# Mutating a nanobody against a cyclic nucleotide-binding domain protein

The target is a cyclic nucleotide-binding domain-containing protein from Streptomyces.

Target sequence: MSLAREVSFATGERIFNEGRKADRFWIIHTGTVVLDLHVPGRRAAVIETLGAGELLGWSWMIPPPHWHLGAEASSPVGAYEFDAAAVNELCEKDPELDHALRTYVAGVIAHRLRATRTRLLDLYAPYGAGRVP

Starting nanobody, numbered sequentially along the chain: QVQLQESGGGLVQAGGSLRLSCTTSGFTYGIVRLSWFRQAPGEEREFVGAITMLGGLTDYADSVKGRFTISRDNAKNTFYLQMNSLKTEDTAVYYCAARVRTYSPDPEGKYYWGQGTQVTVSS

Backbone model:
């Protein structure tokens, strides 16, 4: 079907939950979306807030295609929704789009890797590898 | 990190047209949205329009809808504001701005601004 459609989310609306099948993504046009991670027995930790121009829901590009985080609108949100499978076909036909999407996702992954590495070093520092905090 | 440079401003008669350009350079990797703003003397800076880096989605202020068009040339790292049917109230310094991904919980985002280009519309 059509590759993109306009969608909206109300403030507080859950867009997706961690662990569910990831089969689409969005480009945010207006508003903000909070990415979070739930830990049993605790409040959701806010990982990142996305705004206009940002890509929501890229997990379908990396197997296994499940959401790594949850997402919730933190304002009224306008976005364009894309079927992940249809976008894969587009990327085969449009190298410029393919490059832009891969570059965007690589940036996100690199940032999260750096942040995780810093946390691991903090756990094994200060000055004692292997120690539990 | 991101540098923006406007060009194309000038003097034009009401009803005329003008095209502004904004060239981006530096670490443009993180740019997610490019915008035009304007500021008339004694007034607050006003949103004019924007385009997203992914998908090319445009948004315009009501005061310019139908008269102004934003477009982008990825090969030249340049985006444009085509201004048609200009009015004297369009007189302002026009700024381009880039919203950059911060990877943080902060909802405000990070913006880089150009130095501005003067547009003067005479009657």
């Amino acid at each position: 079907m059509s590759l993109a459609r306009e969608v909206s989310f109300a403030t507080g609306e859950r867009i997706f939950n961690e662990g569910r099948k990831a089969d689409r993504f969005w480009i945010i046009h207006t508003g903000t979306v909070v990415l979070d991670l739930h830990v049993p027995g605790r409040r959701a930790a806010v990982i990142e807030t996305l705004g206009a121009g940002e890509l929501l829901g890229w997990s379908w590009m990396i197997p296994p295609p499940h959401w790594h985080l949850g997402a919730e609108a933190s304002s009224p949100v306008g976005a364009y929704e894309f079927d992940a499978a249809a976008v894969n076909e587009l990327c085969e036909k449009d190298p410029e789009l393919d490059h832009a999407l891969r570059t965007y996702v690589a940036g996100v992954i690199a940032h999260r890797l750096r942040a995780t590495r810093t946390r691991l070093l903090d756990l094994y520092a200060p000055y004692g590898a292997g120690r539990v905090p | 990190q991101v540098q923006l440079q406007e060009s194309g401003g000038g003097l034009v008669q009401a009803g005329g047209s003008l095209r502004l350009s904004c060239t981006t350079s530096g670490f443009t990797y993180g740019i997610v949205r490019l915008s035009w703003f304007r500021q008339a003397p004694g007034e607050e800076r006003e949103f004019v329009g924007a385009i997203t880096m992914l998908g090319g989605l445009t948004d315009y202020a009501d005061s310019v809808k139908g008269r102004f068009t934003i477009s982008r040339d990825n090969a030249k790292n340049t985006f444009y504001l085509q201004m048609n049917s200009l009015k004297t109230e369009d007189t302002a310094v026009y700024y381009c701005a880039a919203r950059v991904r911060t990877y943080s919980p902060d909802p405000e985002g990070k913006y880089y601004w150009g130095q501005g280009t003067q547009v003067t519309v005479s009657s």

Every structure and outcome here comes from a computer prediction, and none from a laboratory measurement.

Step 1. What do S104N and D106S do in the nanobody's CDR3? Result: predicted affinity is lower. In the starting design, binder Ser104 makes a backbone-to-backbone hydrogen bond with target Thr49, which binder Asp106 only grazes. Asparagine could in principle keep that bond, but the variant has no reliable pose, so the cause is unclear. The starting design remains the incumbent, the best so far.

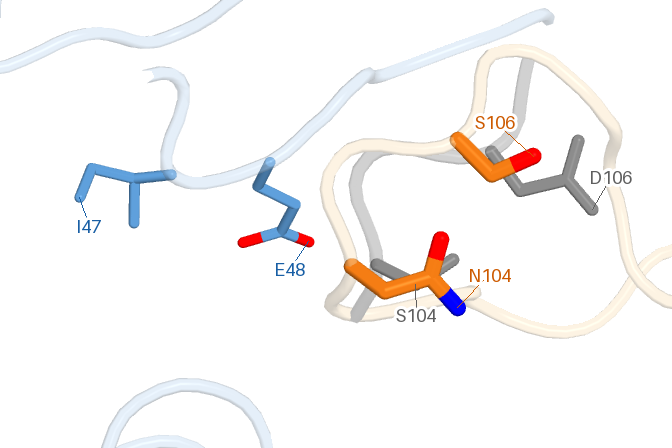
S104N and D106S near target Ile47 and Glu48, with old side chains gray, new ones orange and target residues blue. Each close-up shows one of several predicted models, with close polar atoms joined by dashes; a bond that most other predictions lack is treated as absent in the text.

Step 2. What if D106S comes with L57I in CDR2? Result: the pair is expected to hurt. Binder Leu57 rests against target Ile27 and Tyr80, and the variant cannot be placed with confidence. Isoleucine branches closer to the backbone and may fit less well, though D106S could account for both losses so far.

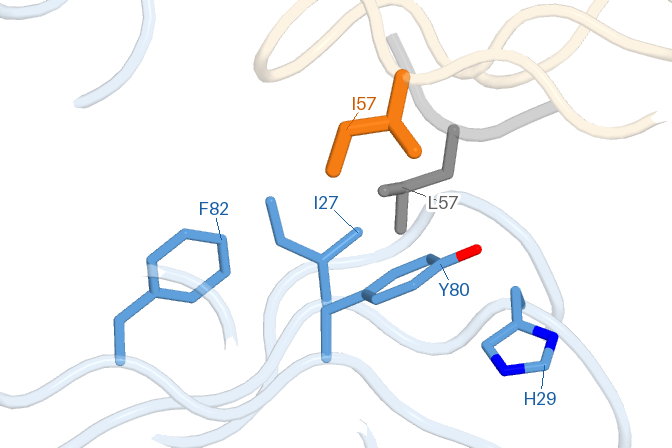
L57I beside target Ile27, His29, Tyr80 and Phe82.

Step 3. How do Y103F and S104L fare? Result: they are predicted to destabilize the complex greatly. Binder Tyr103 lies along a target helix at Gly107, Val108 and His111. Phenylalanine drops its hydroxyl, while leucine adds bulk where the binder's backbone meets target Thr49. Either might explain why no dependable pose emerges.

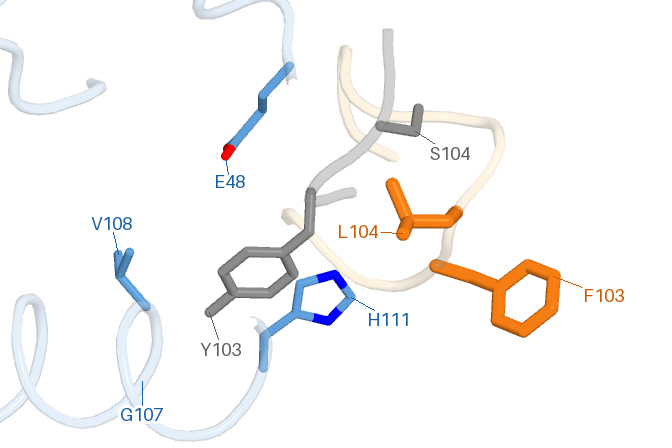
Y103F and S104L overlaid on the incumbent's pose, with target Glu48, Gly107, Val108 and His111.

Step 4. What about V32L and R33H in CDR1? Result: predicted affinity is much lower. Binder Val32 touches target Gly53 and Glu54, and binder Arg33 touches target Ala52. So close to the target's backbone, a longer leucine or a rigid histidine ring may be hard to accommodate, but the variant's placement is uncertain.

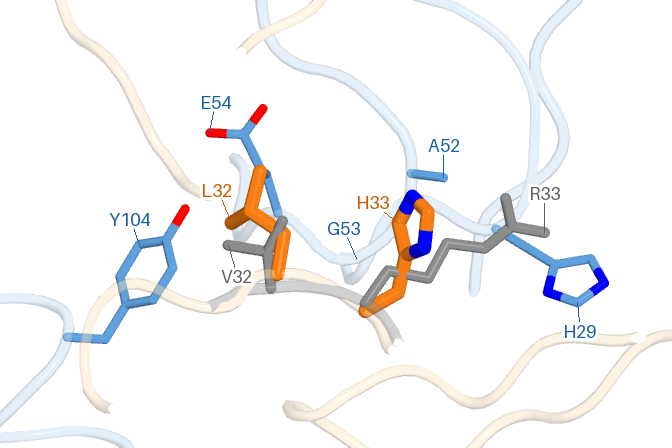
V32L and R33H overlaid on the incumbent's pose, with target Ala52, Gly53 and Glu54.

Step 5. What follows from D59L with R99H? Result: the pair is predicted to be strongly deleterious. Binder Asp59 contacts target His29, while binder Arg99 leans on target Gly51 and forms a salt bridge with Glu54. Histidine is shorter and mostly uncharged, so it probably cannot keep that bridge, although no trustworthy pose confirms this.

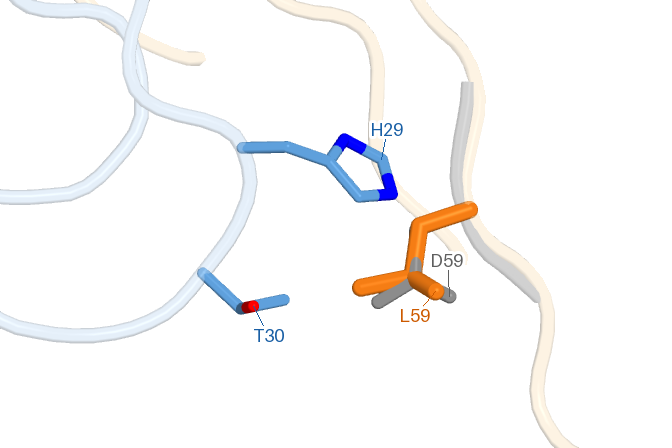
D59L overlaid on the incumbent's pose, with target His29 and Thr30.

Step 6. How do R99N and P107N compare with the incumbent? Result: they are expected to hurt badly. Asparagine lacks the charge that pairs binder Arg99 with target Glu54. Binder Pro107 only brushes target Thr32 and Thr49, but its ring may stiffen CDR3. The new contacts cannot be read reliably.

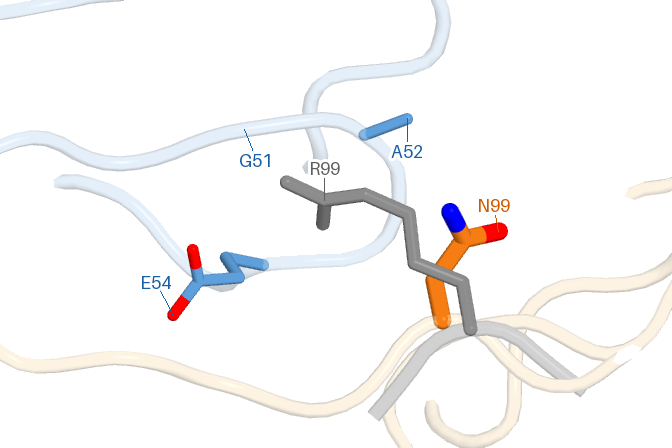
R99N beside target Gly51, Ala52 and Glu54.

Step 7. What do L57F and R101K do? Result: predicted affinity is higher, and both mutations enter the incumbent. Binder Phe57 keeps leucine's contacts with target Ile27 and Tyr80 and adds Ala4 and Phe82, a nonpolar patch suited to a broad ring. Binder Lys101 still lies against target Tyr104, trading arginine's hydrogen bond to that residue's backbone for salt bridges with target Glu48 and Glu54. Packing, charge pairing or both could supply the gain.

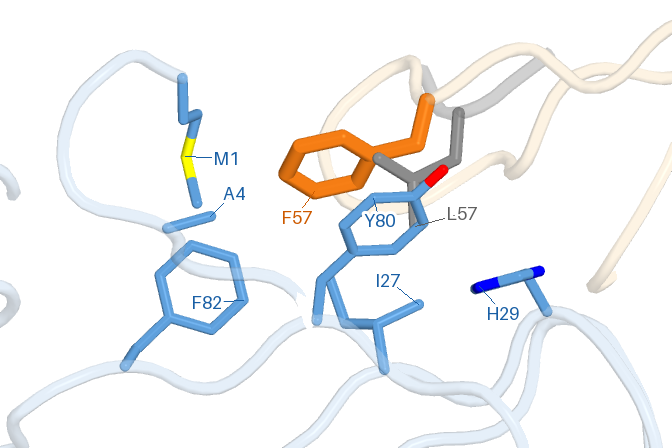
L57F among target Ala4, Ile27, Tyr80 and Phe82.

Step 8. What happens with Y29H and Y103S? Result: they are predicted to destabilize the complex severely. Binder Tyr29 has no consistent target contact here, whereas binder Tyr103 covers target Gly107, Val108 and His111. Serine is probably too small to cover that helix surface, though the variant's pose is unresolved.

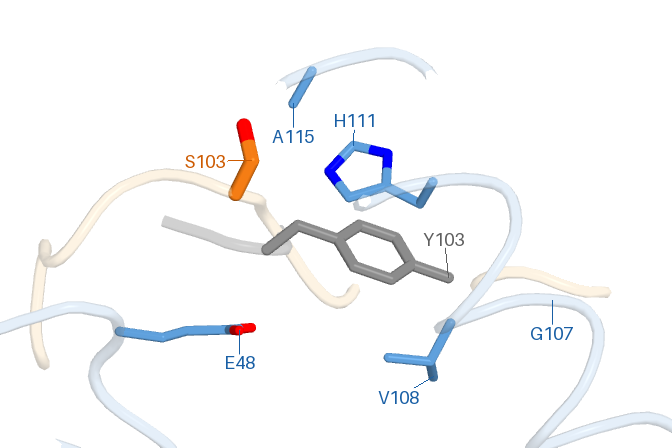
Y103S beside target Gly107, Val108 and His111.

Step 9. What about F57M with R99N? Result: predicted affinity is far lower. Flexible methionine replaces the ring facing target Tyr80 and Phe82. Binder Arg99, which now hydrogen-bonds to the backbone of target Ala52 as well as pairing with Glu54, is also lost. As with the earlier R99N variant, no convincing pose appears, so methionine's own effect is unknown.

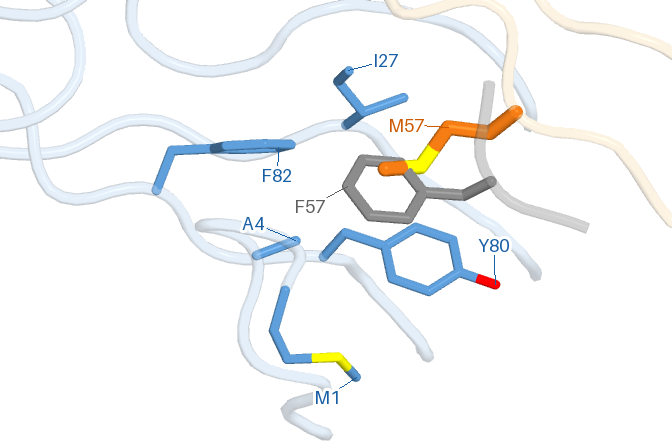
F57M among target Ala4, Ile27, Tyr80 and Phe82.

Step 10. How do D59G and Y103L fare? Result: they are expected to hurt considerably. Binder Asp59 only skims target His29 in this incumbent, but glycine could loosen the binder's backbone. Leucine is hydrophobic yet lacks the flat ring that binder Tyr103 offers target Gly107, Val108 and His111. Without a reliable pose, both explanations are tentative.

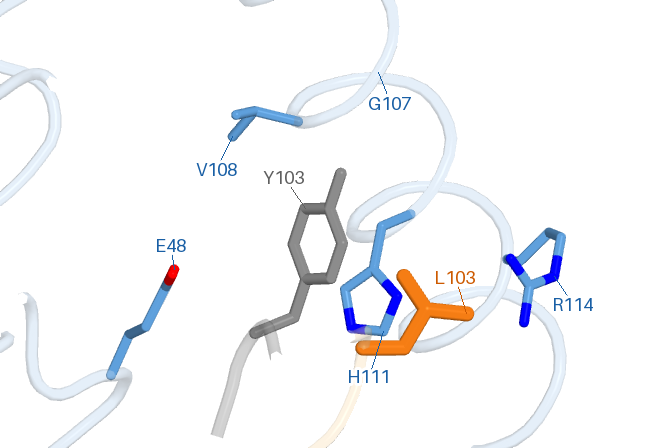
Y103L overlaid on the incumbent's pose, with target Gly107, Val108 and His111.

Step 11. What is the effect of F57I with P107T? Result: the pair is predicted to be highly deleterious. Isoleucine may not span target Ala4, Ile27, Tyr80 and Phe82 as phenylalanine does. Threonine removes a proline that hardly meets the target but may shape its loop. The variant cannot be positioned with confidence.

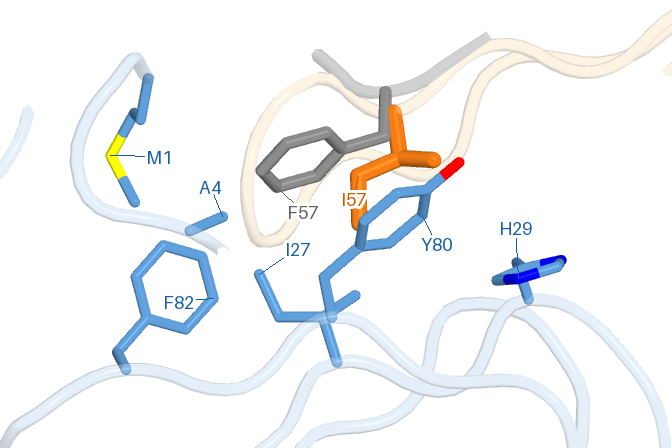
F57I overlaid on the incumbent's pose, with target Ala4, Ile27, Tyr80 and Phe82.

Step 12. What do Y29F and F57L do? Result: predicted affinity is sharply lower. Leucine returns to binder position 57, where it previously reached target Ile27 and Tyr80 but not Ala4 or Phe82, and the pose becomes uncertain. Since binder Tyr29 has no regular partner here, this suggests that the ring at 57 matters, although Y29F may act indirectly.

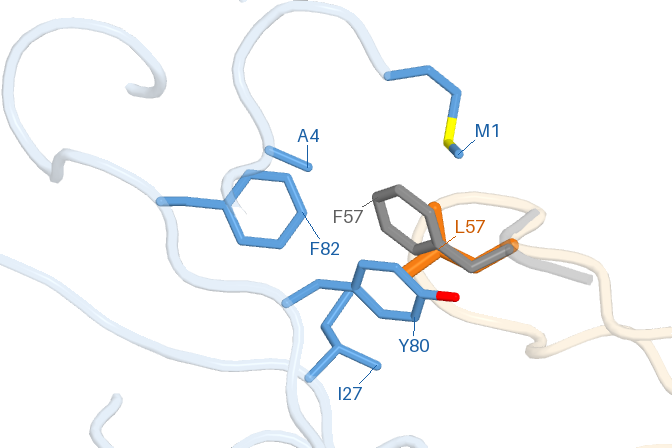
F57L among target Ala4, Ile27, Tyr80 and Phe82.

Step 13. What happens with L54S and G55L in CDR2? Result: they are predicted to destabilize the complex strongly. Binder Leu54 nestles against target Leu55, Ala100, Leu101 and Tyr104, while binder Gly55 just grazes target Met1 and Ile27. Small, polar serine likely gives up hydrophobic packing. With no dependable pose, the new leucine's contribution is unclear.

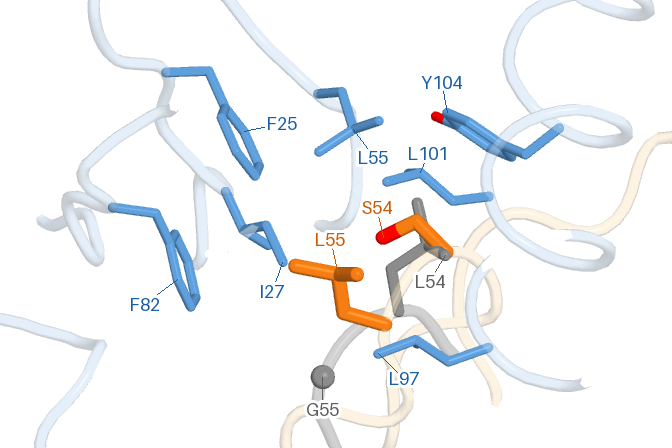
L54S and G55L near target Phe25, Ile27, Leu55, Leu101 and Tyr104.

Step 14. What about G30N with G55F? Result: predicted affinity is much higher, and the incumbent takes both mutations. Where glycine had no side chain, binder Phe55 meets a hydrophobic cluster of target Phe25, Ile27, Phe82, Leu97 and Leu101. Neighboring binder Leu54 also regains a contact with target Ile27. Binder position 30 has no persistent contact before or after, so burying the ring is the likelier cause, though it is not tested alone.

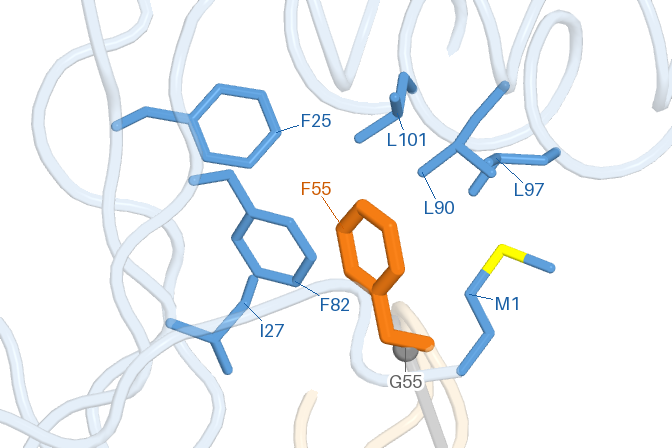
G55F among target Phe25, Ile27, Phe82, Leu97 and Leu101.

Step 15. How do F57H and S104G fare? Result: they are expected to hurt a great deal. Binder His57 keeps target Tyr80 and Phe82 and picks up Met1, but loses Ala4 and Ile27. Binder Gly104 preserves the backbone bond to target Thr49, and binder Lys101 gains packing against target Glu54. A more polar ring may suit the patch poorly, or glycine may make CDR3 too flexible.

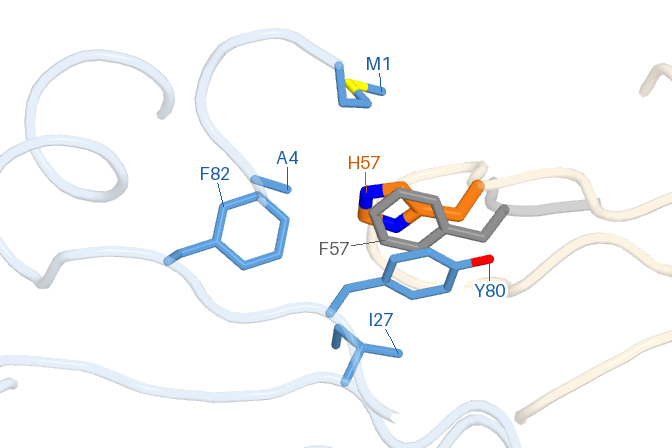
F57H among target Met1, Ala4, Ile27, Tyr80 and Phe82.

Step 16. What follows from Y29S with R33T? Result: the pair is predicted to be very deleterious. Binder Tyr29 now rests on target Thr103, a contact that serine loses. Binder Thr33 replaces arginine's packing against target Ala52 with a hydrogen bond to its backbone. That bond apparently does not compensate for shrinking two large side chains.

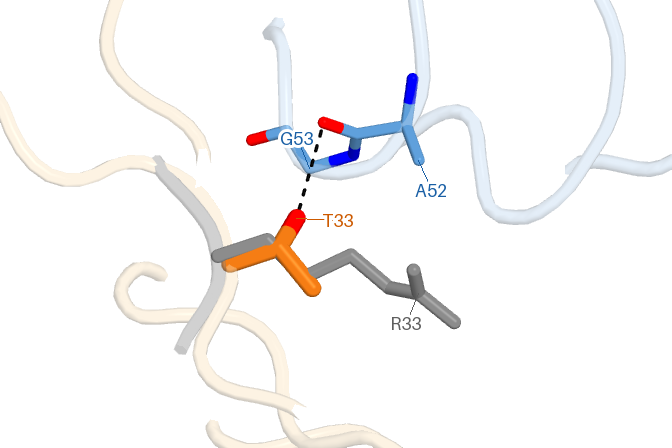
R33T beside target Ala52 and Gly53.

Step 17. What do V32Y and F55I do? Result: predicted affinity is far lower. Tyrosine may crowd target Gly53 and Glu54, echoing the larger residue tried in step 4. Isoleucine may fill the cluster around target Phe25 and Phe82 less fully than phenylalanine. The modelled placement is too uncertain to decide between them.

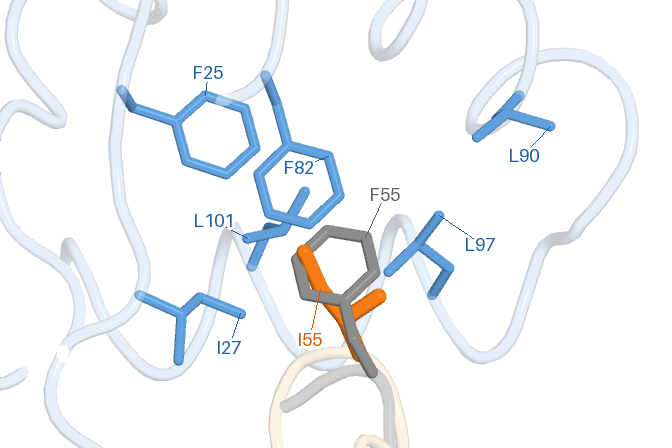
F55I among target Phe25, Ile27, Phe82, Leu97 and Leu101.

Step 18. What is the effect of L54Q with R99A? Result: they are predicted to destabilize the complex greatly. Glutamine brings a polar amide to binder position 54, which faces target Ile27, Leu55 and Leu101. Alanine cannot reproduce arginine's side-chain pairing with target Glu54. Both plausibly contribute, and no credible pose emerges.

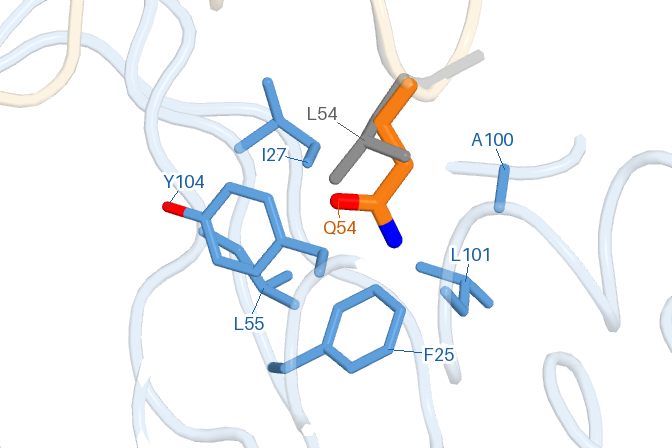
L54Q overlaid on the incumbent's pose, with target Ile27, Leu55, Ala100, Leu101 and Tyr104.

The best design overall comes from step 14 and carries G30N, G55F, L57F and R101K. Its interface is modelled with confidence, and its predicted affinity is far higher than that of the starting nanobody.

Final sequence: QVQLQESGGGLVQAGGSLRLSCTTSGFTYNIVRLSWFRQAPGEEREFVGAITMLFGFTDYADSVKGRFTISRDNAKNTFYLQMNSLKTEDTAVYYCAARVKTYSPDPEGKYYWGQGTQVTVSS

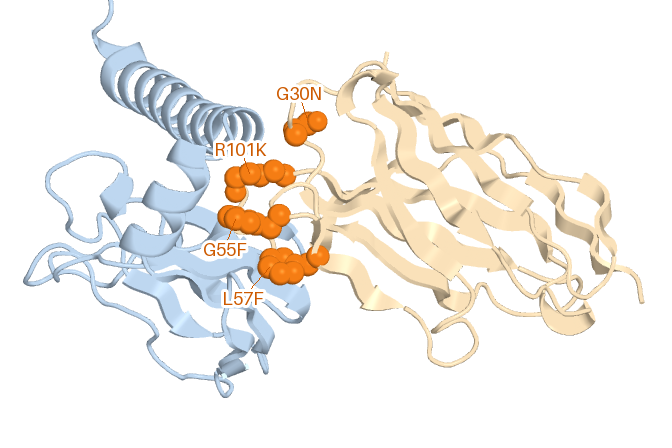
The final complex, with the target pale blue, the binder pale orange and side chains that differ from the start as orange spheres.

What does this target want from a binder? The predictions favor a hydrophobic CDR2, with binder Leu54, Phe55 and Phe57 covering the surface around target Ile27, Phe82 and Leu101. In CDR3 they favor positive charge, with binder Arg99 pairing with target Glu54 and binder Lys101 with both Glu48 and Glu54. They also favor keeping binder Tyr103 against the target helix, and binder Ser104 and Pro105 bonded through their backbones to target Thr49. In CDR1, the preferred set is a compact Val32 with the larger Tyr29 and Arg33.

The predictions disfavor variants with polar residues at binder position 54, replacements for Phe55, Phe57 or Tyr103, extra bulk at 32, or loss of the charge at 99. Every step changes two residues at once, so each preference for a single position remains an inference.